# Antibody mutations against a DUF2384 domain-containing protein

The target was a DUF2384 domain-containing protein from Alphaproteobacteria.

Target sequence: MPHDPMPEDHASLAEPALRLFFKIATLWSMTEAEQFGALGISSQTTLQHWRTGRMYGFGEDQLQRVSYVLGIYKAINTLLPDPIRADQWIRRPNSAPLFRGRSAIDLIASGSLTDLAAVRHYLDAQLER

Starting antibody Fv, numbered sequentially along each chain: VH: QVQLVQSGAEVKKPGESVKVSCKASGYTYIDYSIHWVRQAPGQGLEWMGWIVLEYGTTQYNEKFKGRVTITADKSTSTAYMELSSLRSEDTAVYYCARDDYGLAYWGQGTTVTVSS VL: DIQMTQSPSSLSASVGDRVTITCKASQNIVFFLAWYQQKPGKAPKLLISSADTLQSGVPSRFSGSGSGTDFTLTISSLQPEDFATYFCQQSLKSPYTFGQGTKVEIK

Every structure and binding effect described here was computed, not measured.

## The light-chain aromatics and heavy-chain CDR3

The first mutant combined light-chain F32Y and S56A and was strongly disfavored by the calculation relative to the starting design. F32 had packed against target L70, Y73 and K74, while S56 had no stable contact. The mutant could not be placed confidently on the target. A tyrosine hydroxyl may fit poorly in this largely nonpolar patch, but neither mutation was tested alone.

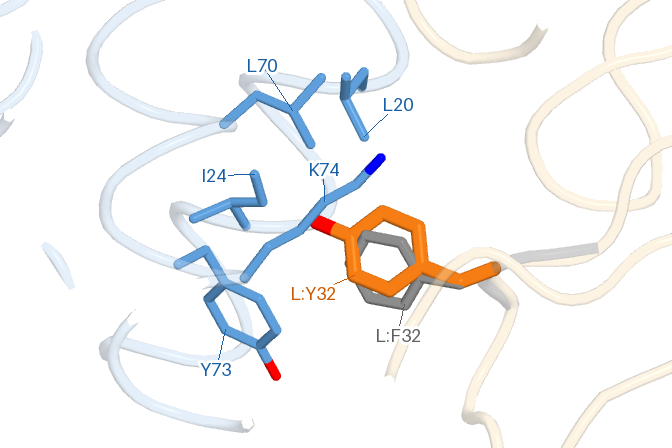
Light-chain F32Y, overlaid on the earlier pose near target L70, Y73 and K74, with the old side chain gray, the new one orange and target residues blue. These views use one predicted model apiece and draw its polar contacts as dashes; some don't hold up in repeat predictions, and the text doesn't count them.

Light-chain F31N was expected to reduce affinity sharply. The phenylalanine had rested against target L20, K23 and L27, and with asparagine no reliable binding mode emerged. A small polar amide probably could not replace a ring covering leucines and the hydrocarbon stem of a lysine.

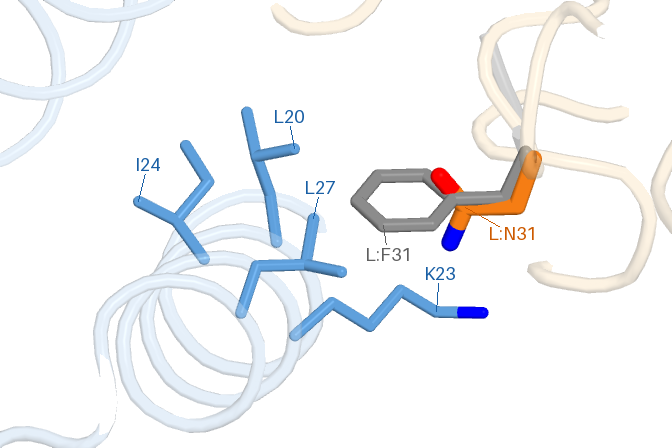
Light-chain F31N, overlaid on the earlier pose near target L20, K23 and L27.

The calculation also strongly disfavored heavy-chain D99N with light-chain S91I. D99 had no persistent target contact, whereas the backbone of S91 had hydrogen-bonded to target K74. The mutant's position on the target was uncertain. A bulky, branched isoleucine might have disturbed that backbone, although the lost charge at D99 could equally have been responsible.

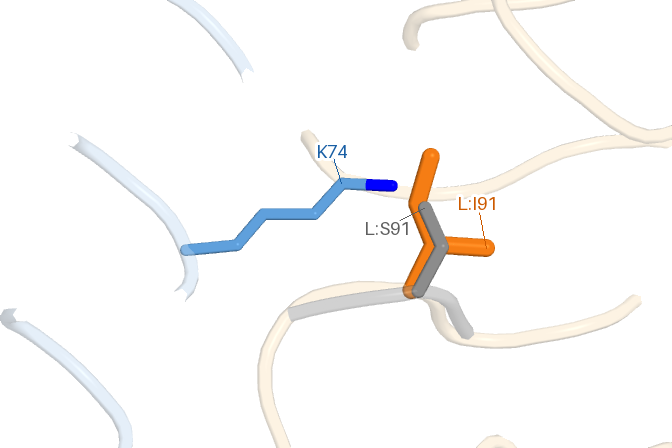
Light-chain S91I, overlaid on the earlier pose beside target K74.

Heavy-chain D99G, made alone, was expected to reduce affinity greatly. Again no dependable complex was obtained, which direct contacts could not explain. Both replacements of D99 removed its carboxylate, suggesting that this group supported the loop's shape or the local charge balance. The starting design remained the running best.

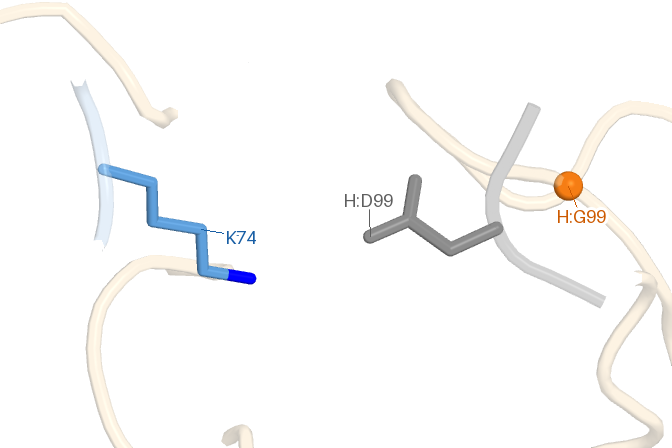
Heavy-chain D99G, shown with target K74.

## Heavy-chain CDR1 and CDR2, and the light-chain periphery

Heavy-chain Y32F with heavy-chain T57S was expected to enhance affinity. Position 32 made no steady contact as either residue. T57 had made none either, but S57 packed against target D124 and hydrogen-bonded to E128. Elsewhere, heavy-chain Y55 gained a hydrogen bond to target D124, heavy-chain V2 met target D9, and light-chain K93 met target N77, while light-chain S50 lost its packing on target K23.

Dropping threonine's methyl group may have let the hydroxyl approach the acidic patch, though a contribution from Y32F could not be excluded. Both mutations were carried forward in the new running best.

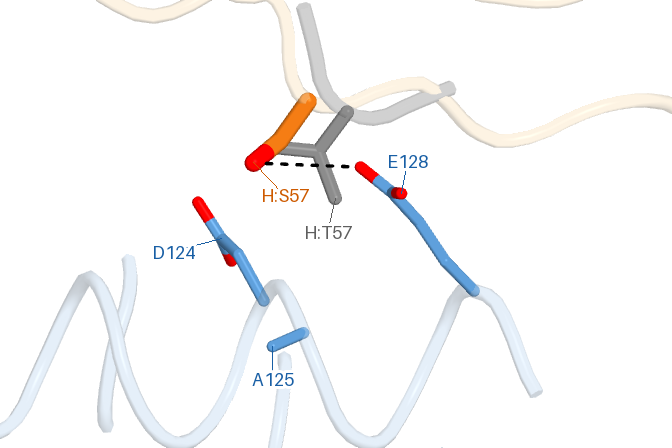
Heavy-chain T57S beside target D124, A125 and E128.

The next mutant, heavy-chain G56N with light-chain T53I, was disfavored by the calculation. G56 had grazed target E128, and N56 made no lasting contact. T53 had packed on target P16 and R19 and hydrogen-bonded to R19, whereas I53 only packed, on R19 and L20. The light chain gained contacts with target R19, Y73 and N77, but heavy-chain Y55, S57 and T58 lost their hydrogen bonds to target D124 and E128. Glycine permits unusual backbone angles, so replacing it may have reshaped CDR2, although the lost threonine hydroxyl could also have mattered.

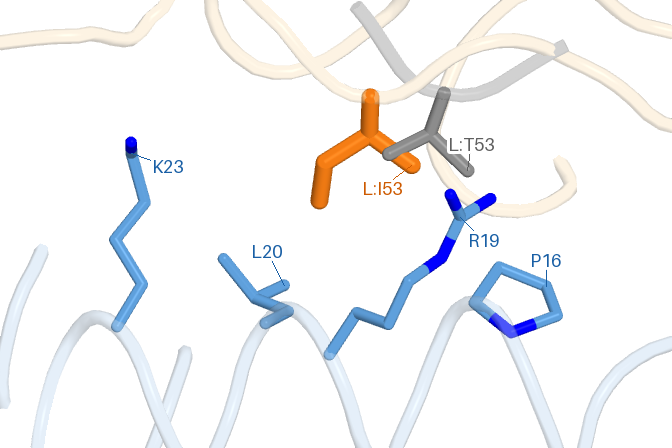
Light-chain T53I among target P16, R19, L20 and K23.

Heavy-chain L53P was expected to reduce affinity. Neither leucine nor proline engaged the target, yet nearby Y55 lost its hydrogen bond to target D124. Heavy-chain V2 also left target D9, and light-chain S50 exchanged a backbone hydrogen bond to target K23 for packing. Proline's constrained backbone plausibly distorted CDR2, an indirect effect.

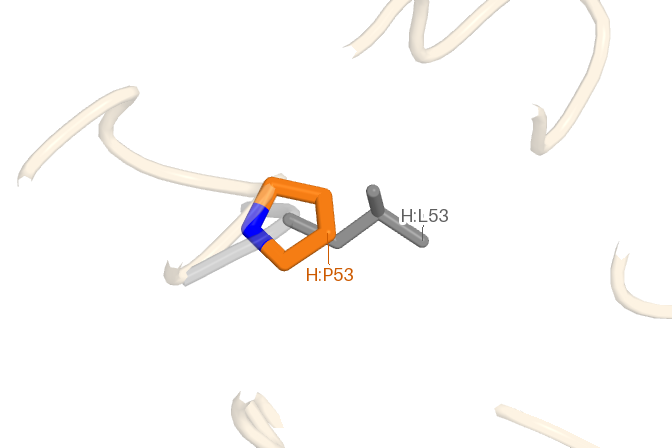
Heavy-chain L53P, with the old binder overlaid on the new pose and no target residue near enough to draw.

Light-chain S56D and S94P together left predicted affinity about the same. D56 packed on target S12, which the serine had only brushed. P94 gave up the backbone hydrogen bond from S94 to target T78, consistent with proline's lack of an amide hydrogen. Heavy-chain E54 gained packing on target Y68, while light-chain D52 and T53 lost polar contacts with target R19, and light-chain K93 lost its bond to the target P81 backbone. These changes may have offset one another or mattered little. Neither mutation was retained.

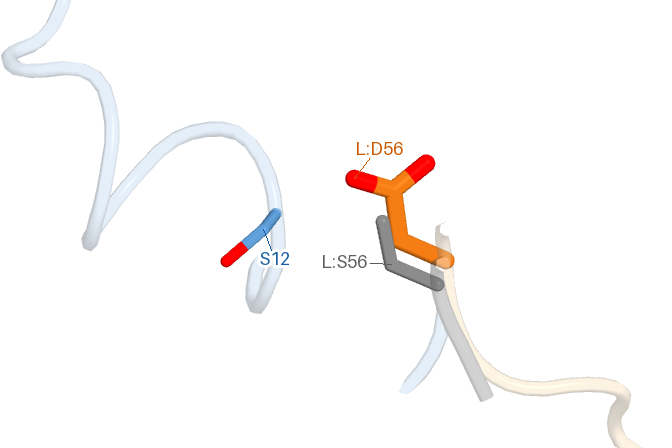
Light-chain S56D beside target S12.

## Light-chain CDR3 and its partner loops

The calculation favored light-chain K93R. Lysine had packed on target N77 and hydrogen-bonded to the backbone of P81. Arginine bonded to the backbones of both and packed across N77, T78 and P81. Its broad guanidinium group can donate hydrogen bonds in several directions, which probably suited the carbonyls exposed where this target helix ended. The mutant became the running best.

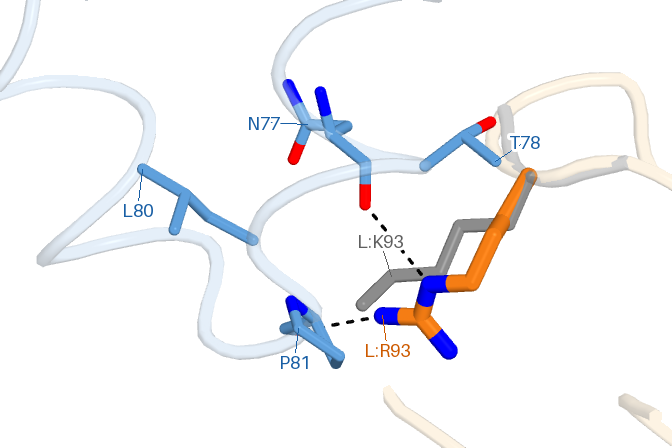
Light-chain K93R against target N77, T78, L80 and P81.

Light-chain R93S was expected to reduce affinity. Arginine's hydrogen bonds and packing gave way to a faint contact with target T78. Serine could donate a hydrogen bond too, but apparently lacked the reach.

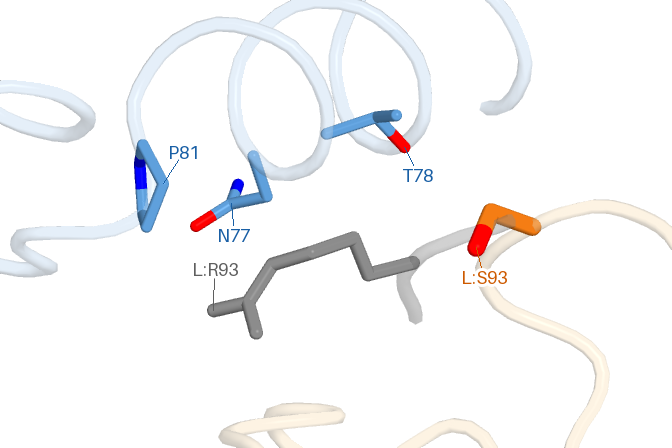
Light-chain R93S near target N77, T78 and P81.

Light-chain T53A with light-chain Y96G was heavily disfavored by the calculation. T53 had packed on target R19, which alanine scarcely reached, and the marginal contact of Y96 with target K74 disappeared. These small losses hardly explained so large an effect. Removing the tyrosine ring may have undermined CDR3 or the pairing of the chains, but the mutations were not separated.

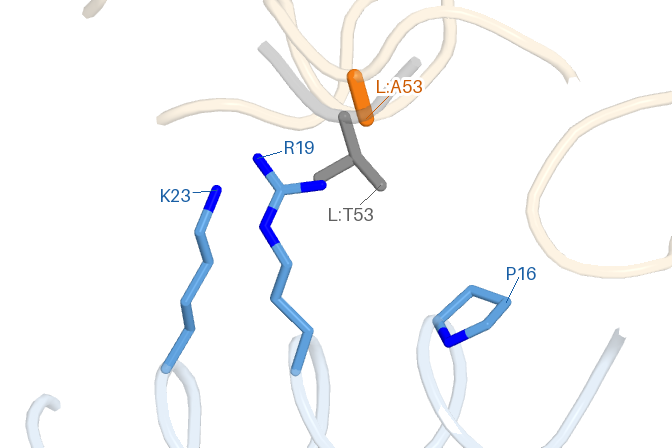
Light-chain T53A near target P16, R19 and K23.

Heavy-chain E54V with light-chain R93T was expected to reduce affinity. Valine lost the hydrogen bond that E54 had made to target Y68. T93 packed on and hydrogen-bonded to target T78 but reached neither N77 nor P81, and heavy-chain S57 lost its bond to target E128. The result fitted a preference for length at light-chain 93, although the cost of each mutation was unknown.

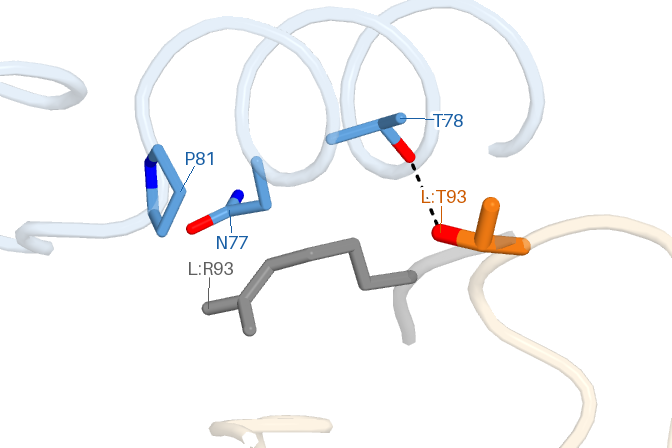
Light-chain R93T near target N77, T78 and P81.

## Heavy-chain CDR2 at the acidic patch

Heavy-chain S57L was disfavored by the calculation. Leucine packed on target D124 and E128 but could not reproduce serine's hydrogen bond to E128. The backbone bonds from heavy-chain T58 to target E128 and from light-chain S94 to target T78 also vanished. Nonpolar bulk seemed a poor substitute for a compact hydroxyl beside these carboxylates.

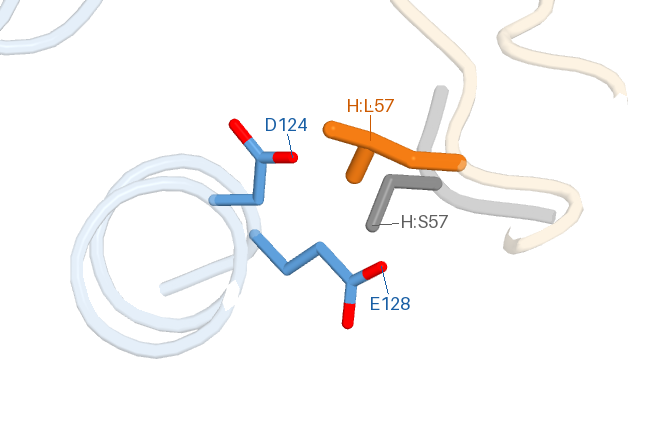
Heavy-chain S57L against target D124 and E128.

Heavy-chain W50H was expected to leave affinity essentially unchanged. Neither ring made a steady target contact, which may explain the tolerance. Heavy-chain Y27 gained packing on target P7 and E60 and a hydrogen bond to E60, without a net predicted benefit. The running best was kept.

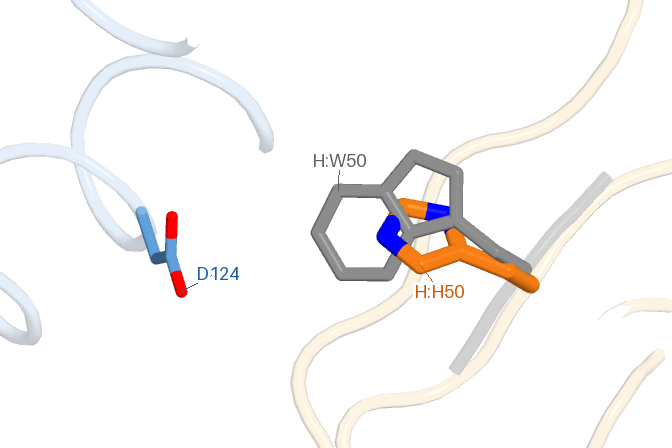
Heavy-chain W50H, shown with target D124.

## What the predictions favored

The best design overall carried heavy-chain Y32F and T57S and light-chain K93R. Its modelled interface was confident, and it was expected to enhance affinity greatly over the starting design.

Final sequence: VH: QVQLVQSGAEVKKPGESVKVSCKASGYTYIDFSIHWVRQAPGQGLEWMGWIVLEYGSTQYNEKFKGRVTITADKSTSTAYMELSSLRSEDTAVYYCARDDYGLAYWGQGTTVTVSS VL: DIQMTQSPSSLSASVGDRVTITCKASQNIVFFLAWYQQKPGKAPKLLISSADTLQSGVPSRFSGSGSGTDFTLTISSLQPEDFATYFCQQSLRSPYTFGQGTKVEIK

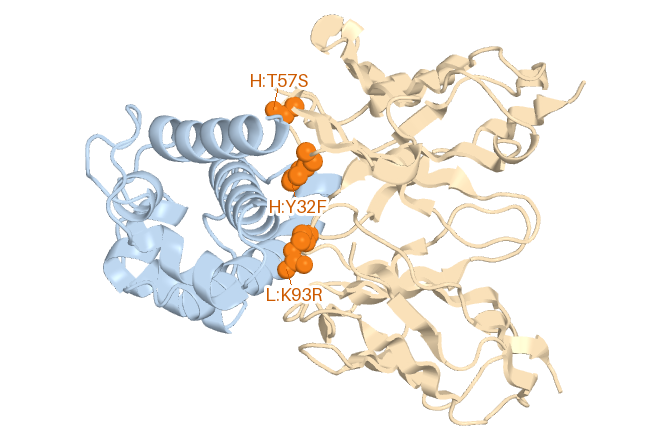
The final complex, with the target pale blue, the binder pale orange and the side chains that differ from the start as orange spheres.

The predictions favored an aromatic core: light-chain F31 on target L20, K23 and L27, and light-chain F32 on target L70, Y73 and K74. Heavy-chain Y101, never mutated, covered target A17, L20, V66 and L70.

Around this core, they favored polar groups with the right reach. A long arginine at light-chain 93 suited the backbone of target N77 and P81, while a small serine at heavy-chain 57, alongside Y55 and T58, suited target D124 and E128. Heavy-chain E54 hydrogen-bonded to target Y68, and light-chain D52 formed a salt bridge with target K23.

The calculation argued against a small polar residue at light-chain 31, a short one at light-chain 93 and nonpolar bulk at heavy-chain 57. It also disfavored glycine in place of heavy-chain D99 and proline in place of heavy-chain L53, so even residues without steady target contacts called for care.